# A nanobody against a Mucilaginibacter MmcQ/YjbR family protein

The starting design is a 119-residue nanobody, modelled with all three CDRs against an MmcQ/YjbR family DNA-binding protein from Mucilaginibacter. Every structure and binding effect described here is computed, not measured.

Target sequence (possibly a single domain): MASPTMAFMQFIRGYLLPLPGVTESMHFEDPAFYVNGKMLAIVKVKDYMLSIHTIERDKWMTADPHTFFITPHFINYKYMLVRLETVSLADVKELIITAYVTRATKKLIKDYEEMKLNGDLNDKTDD

Starting nanobody: QVKLQESGGGLVQPGGSLRLSCASSVPISRFLYMGWYRQAPGKQRELVAGILKIGFPSYADSVKGRFTISRDDAKNTVFLQMNSLTTEDTAVYYCNAVKLLGGKAVDYWGQGTQVTVSS

Structure prediction before any mutation:
């Protein structure tokens, strides 16, 4: 059992699973996260990378092309690869929430906003 | 060459506390992950706690709420604060660090420090 893989999974699950309507299942051999039947992210466990939905791919890749990049396979898809080794916690949090609000239903987003206002979705990793 | 040095082990009574340190010969910002494992006599080595470079701590269920892992990049050191110790926590505690070299995980280990919880 690889300790970094376990820590990486606990990290990603800690931010994604509390979001209303987010579920986890396998996409081939990798854990993947969905909302509203739409894929938010895939944890590439063997590569220590996150594949995540974004409509702002050019912004991220311009800012840090080592950390944020695509392969040719991704050209026609709105997903981006993120290296865990070099990404900041703030950037991962922003990517996760942006993907969620882009792909969730209006009702789920309202539920999420209510949870934030009531303190039910504590930001437990201020580090 | 990476060298990890544990310290802070010793003998303590049940209910007591210890703080383990793992000093690194290189900046700990070079590691994807650092963690603590323990091995009791006749048992397999088990994960106790770990922390990613980005700062997210994780814990085995048996130590949640009692142990706290933290890192101090300026001191090149990772700590394990162990509270409310029981005899079941008696083990050799090993520091682990993981670095990615060419996309592959490479493990580094310290020599271990003994923690003995006994009345």
């Amino acid at each position: 059992m690889a300790s970094p893989t376990m820590a990486f999974m606990q990290f990603i699950r800690g931010y994604l699973l509390p979001l209303p309507g987010v579920t986890e299942s396998m996409h081939f051999e990798d854990p993947a996260f969905y909302v509203n039947g739409k894929m938010l992210a895939i944890v590439k466990v063997k590569d220590y990378m996150l594949s995540i939905h974004t409509i702002e791919r050019d912004k991220w890749m311009t800012a840090d092309p080592h950390t944020f990049f695509i392969t040719p396979h991704f050209i026609n898809y709105k997903y981006m690869l993120v290296r865990l080794e070099t990404v900041s916690l703030a950037d991962v949090k922003e990517l996760i929430i942006t993907a969620y609000v882009t792909r969730a239903t209006k009702k789920l987003i309202k539920d999420y906003e209510e949870m934030k206002l009531n303190g039910d979705l504590n930001d437990k990793t201020d580090d | 060459q990476v060298k990890l040095q544990e310290s802070g082990g010793g003998l303590v009574q049940p209910g007591g506390s210890l703080r383990l340190s793992c000093a690194s010969s290189v900046p700990i910002s070079r590691f994807l992950y650092m963690g603590w494992y323990r091995q009791a006599p006749g048992k397999q080595r088990e994960l106790v706690a770990g922390i990613l470079k980005i700062g997210f701590p994780s814990y085995a269920d048996s130590v949640k709420g009692r142990f706290t892992i933290s890192r101090d990049d300026a001191k090149n050191t990772v700590f394990l604060q162990m509270n409310s110790l029981t005899t079941e926590d008696t083990a050799v505690y090993y520091c682990n660090a993981v670095k990615l070299l060419g996309g592959k995980a490479v493990d580094y280990w310290g020599q271990g420090t003994q923690v003995t919880v006994s009345s």

Residues are numbered sequentially along each chain, not by an antibody scheme. The site includes the target's helical residues P4, A7, Q10, F11 and L89, the strand residue Y48, and the loop residues S3, L84 and E85. The nanobody's CDR1 and CDR3 lie against P4, Y48 and E85, while CDR2 covers A7, Q10, F11 and L89. Two hydrogen bonds join the chains, from nanobody Y37 to target S3 and from nanobody K53 to the backbone of target E85. All substitutions are in the nanobody, and each mutant is built from and compared with the running best, initially the starting design.

Mutant 1. I54->Y in CDR2 is paired with A105->M in CDR3. I54 rests on the target's F11 and L89, and A105 on its Y48. The pair is predicted to impair binding and is dropped. M105 adds contacts with the target's A2 and P4, while Y54 lies along V87, S88 and L89 but loses F11. The tyrosine may fit this hydrophobic patch less well than isoleucine.

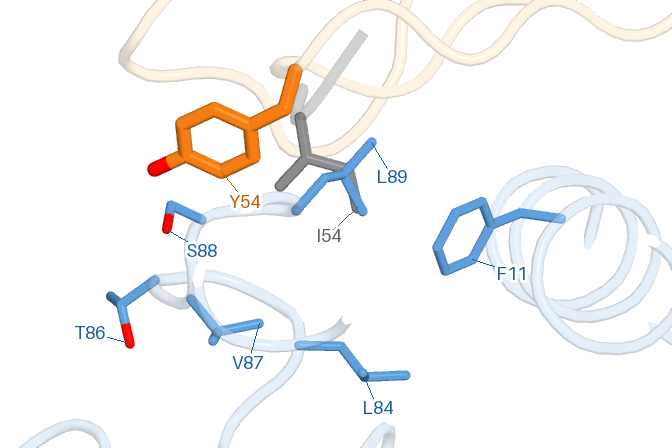
I54->Y beside target F11, V87, S88 and L89, with the old side chain gray, the new one orange and target residues blue. Only one of the repeated predictions is pictured each time, with dashes for its possible hydrogen bonds; the description keeps to bonds found in a majority of the models.

Mutant 2. Y33->D replaces a CDR1 ring that covers the target's S3, P4 and A7, and I54->L reshapes the side chain facing F11 and L89. Computed binding goes down sharply, and neither is kept. The model finds no reliable placement for this nanobody, so its contacts are unknown. A charged aspartate is plausibly a poor replacement for a ring on a largely nonpolar surface.

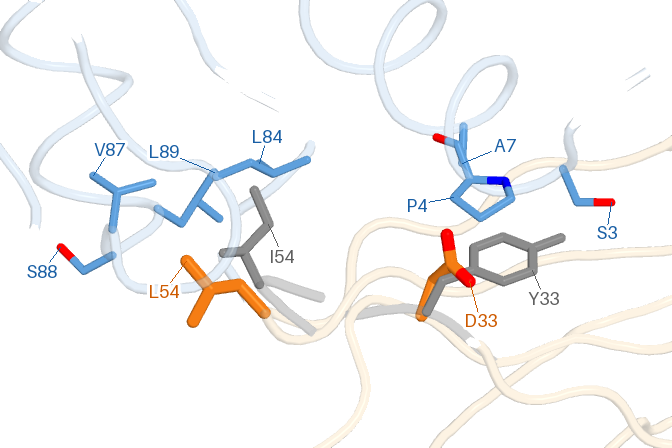
Y33->D and I54->L, overlaid on the earlier pose, with target S3, P4, A7 and L89.

Mutant 3. This mutant combines Y33->F, L52->I and L100->I. Y33 meets the target's S3, P4 and A7; L52, in CDR2, meets A7 and F11; and L100, in CDR3, meets Y48 and E85. It is predicted to bind far more weakly and is discarded. No dependable pose emerges. All three substitutions are conservative, which suggests that exact shape, or the tyrosine hydroxyl, matters at one or more of these positions.

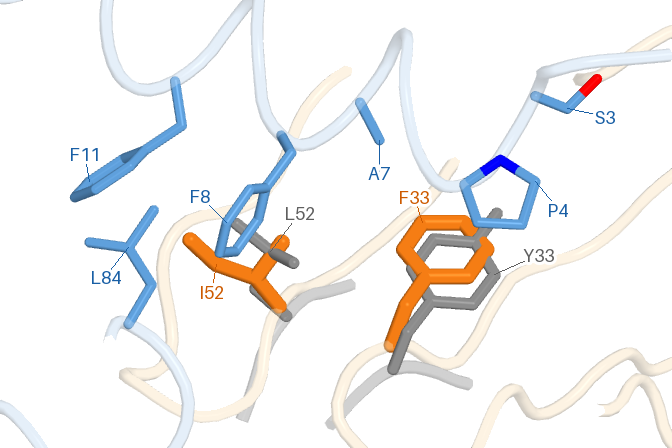
L52->I and Y33->F near target P4, A7 and F11.

Mutant 4. F56->R and S58->T both alter CDR2, where F56 lies against the target's Q10 and F11 and S58 only grazes A7 and Q10. The modelled interaction gets much weaker, so the starting design stays. The docking is uncertain, but exchanging an aromatic partner of F11 for a flexible cation is a likely cause.

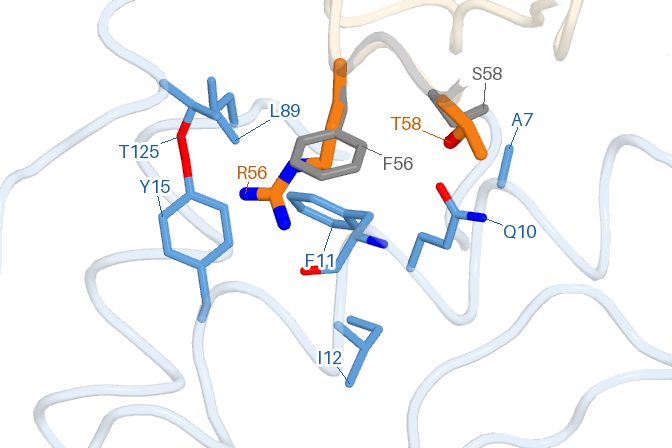
F56->R and S58->T, overlaid on the earlier pose, with target A7, Q10 and F11.

Mutant 5. V98->L and L100->F enlarge two CDR3 side chains, the first touching the target's P4 and the second its Y48 and E85. Together they are expected to reduce affinity greatly, and both are abandoned. The complex cannot be modelled with confidence, though crowding by either larger residue is possible.

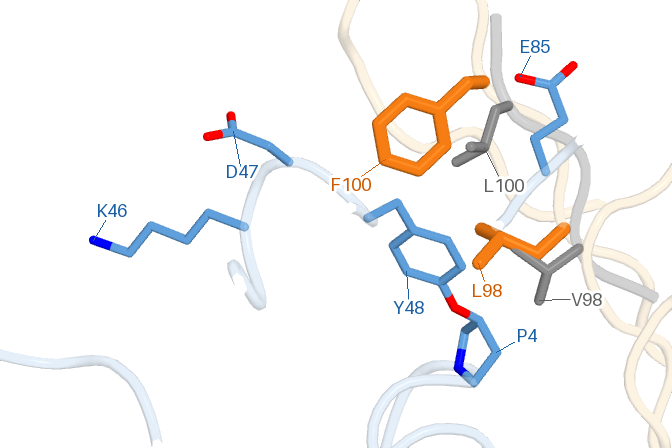
V98->L and L100->F near target P4, Y48 and E85.

Mutant 6. P57->T and S58->V change neighbors in CDR2. P57 has no lasting target contact, and S58 brushes the target's A7 and Q10. This pair is predicted to improve binding and becomes the running best. V58 settles against A7 and Q10 while T57 stays clear, and nanobody L32 trades target L84 for F8. Valine probably supplies nonpolar surface that serine lacks, although removing the proline could also help.

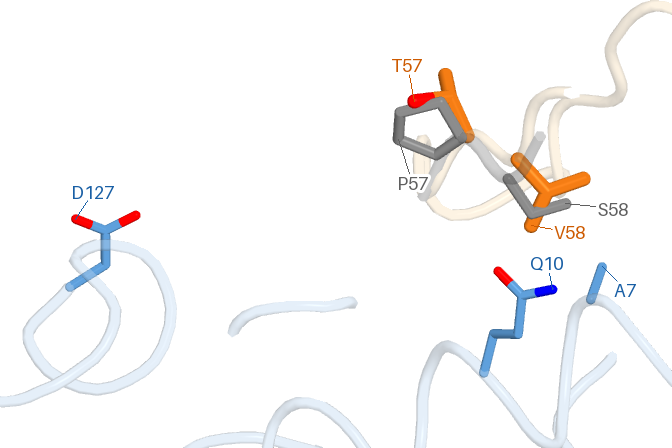
P57->T and S58->V with target A7 and Q10.

Mutant 7. G102->L and D107->N affect CDR3 residues that make no steady contact with the target. Computed binding goes up, and both are carried forward. Neither new side chain engages the target, but the nanobody's L32 and L52 shift from target F8 to L84. Any effect is presumably indirect, as the contacts offer no clear explanation.

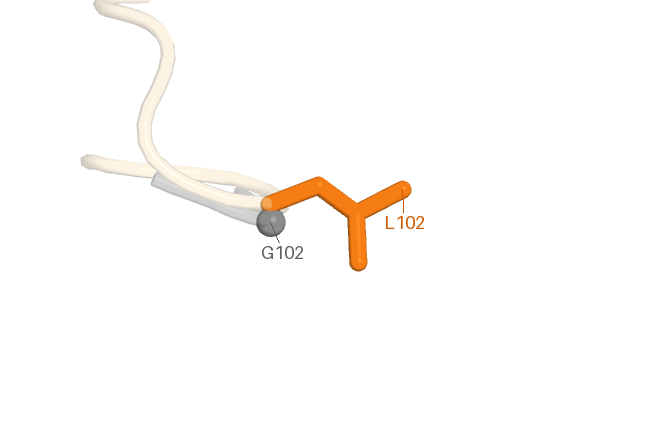
G102->L, with no target residue close enough to draw.

Mutant 8. K53->R and I54->Q come together in CDR2. K53 hydrogen-bonds to the backbone of target E85, and I54 now nestles among F11, L84, S88 and L89. The mutant is predicted to bind much more weakly and is set aside. R53 preserves the hydrogen bond, and Q54 adds bonds to the backbone of L84 and V87, but of the old packing partners it keeps only L89. The nanobody's L32 and L52 also leave L84. New polar bonds apparently do not repay the lost hydrophobic fit.

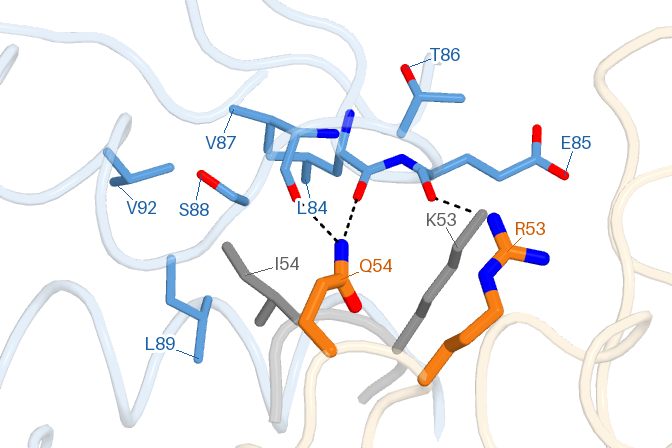
K53->R and I54->Q with target L84, E85, V87 and L89.

Mutant 9. R30->Q in CDR1 accompanies K99->E and A105->E in CDR3. R30 skims the target's E85, K99 has no regular partner, and A105 by now scarcely reaches Y48. The combination is expected to enhance affinity and becomes the running best. E105 both leans on Y48 and hydrogen-bonds to it; Q30 and E99 gain nothing, and nanobody L100 loses E85. A carboxylate suits a tyrosine hydroxyl, making E105 the likeliest contributor, although it is not tested alone.

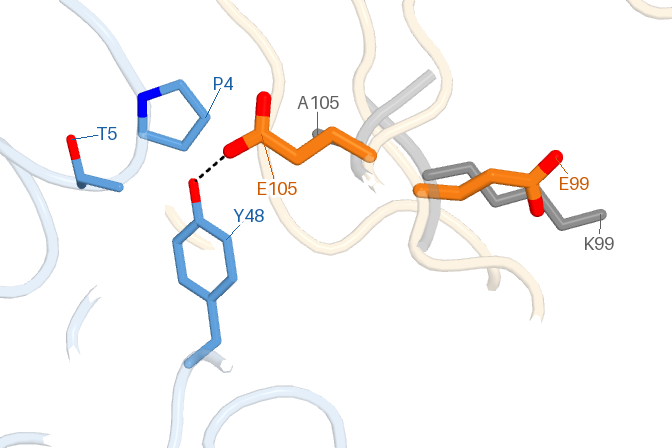
A105->E and K99->E with target P4, T5 and Y48.

Mutant 10. The substitutions are L32->F, I54->G and V58->S. L32, in CDR1, bridges the target's Y48, L84 and E85; I54 fills the patch between F11 and L89; and V58 touches M6, A7 and Q10. Predicted binding falls steeply, and none is retained. F32 meets only P4 and L84, G54 and S58 hardly reach the target, and K53 loses its hydrogen bond. Removing two hydrophobic side chains probably loosens CDR2.

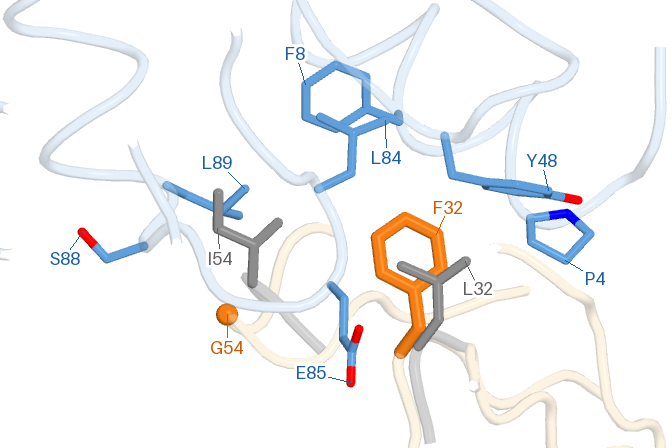
L32->F and I54->G with target P4, Y48, L84 and L89.

Mutant 11. Y33->W, I54->L and L100->E alter one residue in each CDR. Y33 covers the target's P4 and A7, I54 occupies the F11 patch, and L100 rests on Y48. The modelled interaction becomes far weaker, leaving the running best unchanged. W33 keeps its partners, but L54 loses L84 and S88 while gaining V87, and the K53 bond disappears. E100 sits close to target E85, where like charges probably repel.

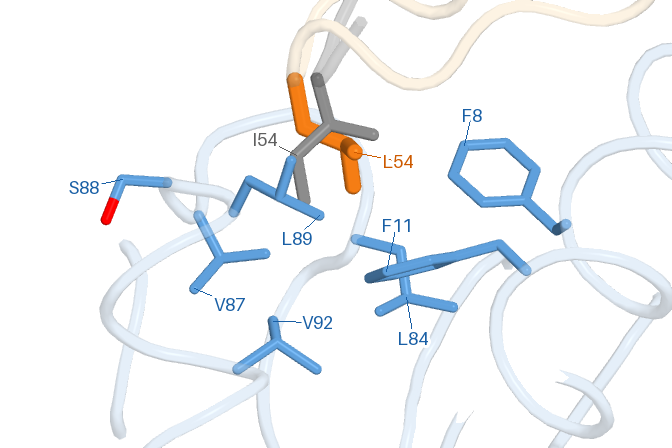
I54->L among target F11, L84, V87, S88 and L89.

Mutant 12. Y33->G removes the ring over the target's P4 and A7, and E105->S shortens the side chain bonded to Y48. This is predicted to impair binding severely and is not adopted. No trustworthy pose results, perhaps because two separate points of attachment are cut back at once.

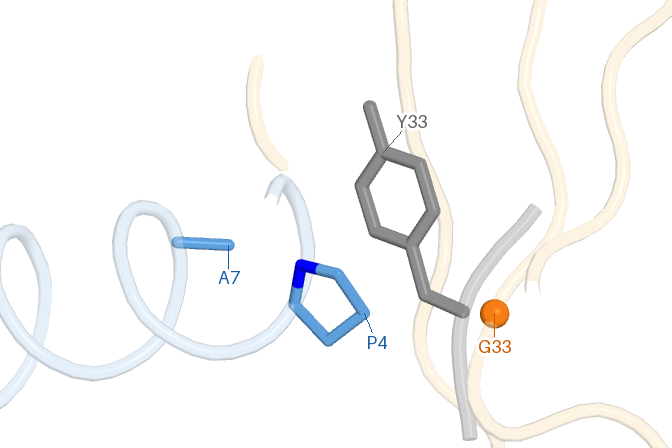
Y33->G beside target P4 and A7.

Mutant 13. L32->P and F56->R replace the residues facing the target's Y48, L84 and E85 and its Q10 and F11, respectively. Expected affinity drops greatly, and the pair is rejected. As with the earlier F56->R mutant, the pose is unresolved. Loss of the ring may again matter, and proline could also distort CDR1.

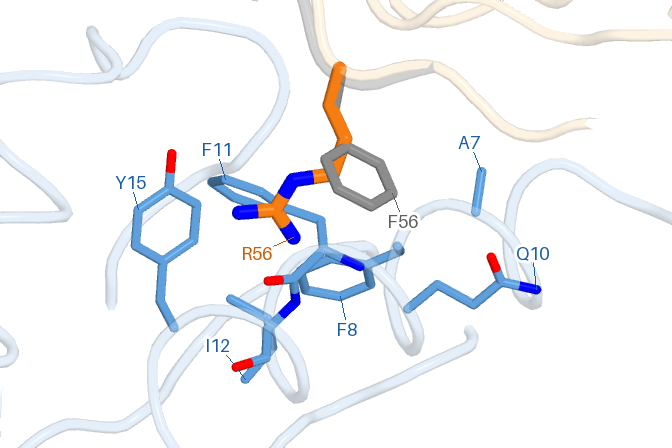
F56->R, overlaid on the earlier pose, with target Q10 and F11.

Mutant 14. L32->I moves a side-chain branch next to the target's Y48, L84 and E85, and Y33->F removes the hydroxyl from the ring over P4 and A7. Computed binding goes down a long way, so neither is kept. F33 holds its partners and adds S3, but I32 misses L84, as do the nanobody's L52 and I54, and the K53 bond is lost. Small changes in CDR1 seem able to unseat the nanobody from this target loop.

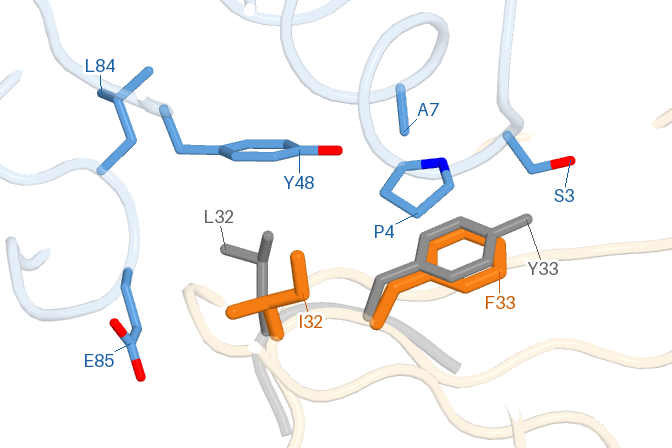
L32->I and Y33->F with target P4, A7, Y48, L84 and E85.

Mutant 15. Q30->E and L100->E introduce two acids. Q30 lightly touches the target's E85, and L100 lies on Y48. The mutant is predicted to bind far more weakly and is dropped. E30 makes no steady contact, E100 again approaches E85, nanobody L52 loses F11 and L84, and the K53 bond breaks. The resemblance to mutant 11 supports repulsion at position 100 as a shared cause.

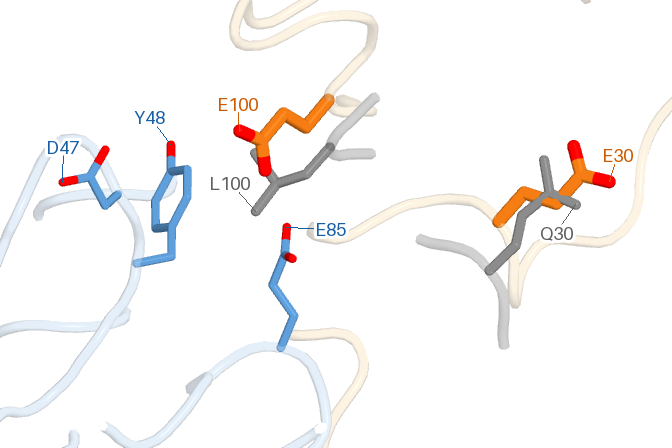
Q30->E and L100->E with target D47, Y48 and E85.

The overall best is mutant 9, which carries R30->Q, P57->T, S58->V, K99->E, G102->L, A105->E and D107->N. Its interface is modelled with confidence, and it is predicted to bind far more tightly than the starting design.

Final nanobody: QVKLQESGGGLVQPGGSLRLSCASSVPISQFLYMGWYRQAPGKQRELVAGILKIGFTVYADSVKGRFTISRDDAKNTVFLQMNSLTTEDTAVYYCNAVELLLGKEVNYWGQGTQVTVSS

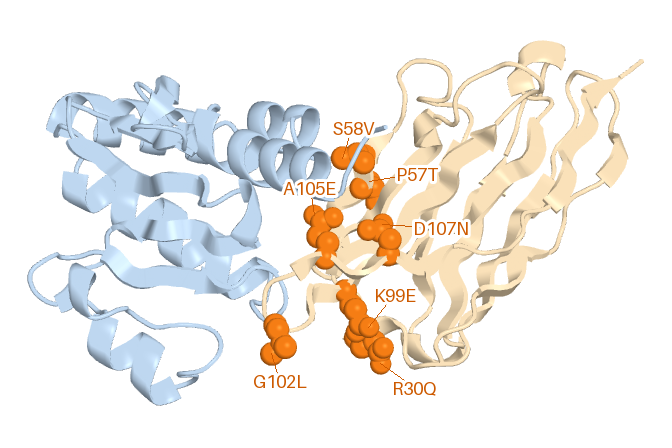
The final complex, with the target pale blue, the nanobody pale orange and side chains that differ from the start as orange spheres.

For this target, the predictions favor a closely fitted hydrophobic center. The nanobody's L32, L52 and I54 gather around target L84, with L52 and I54 also reaching F11. Aromatic rings at Y33 and F56 cover the target's first helix, V98 meets P4, and L100 meets Y48. K53 supplies a hydrogen bond to the E85 backbone. At the edges, the favored designs have a small nonpolar valine at position 58 and a glutamate at 105 that can bond to Y48.

The predictions disfavor an acid at position 100, near target E85, and arginine in place of F56. Every mutant that changes L32, Y33, I54 or L100 also fares worse, even when the replacement is chemically similar. Because substitutions always come in groups, these preferences are inferences, but they point toward preserving the shape of the center and refining its rim.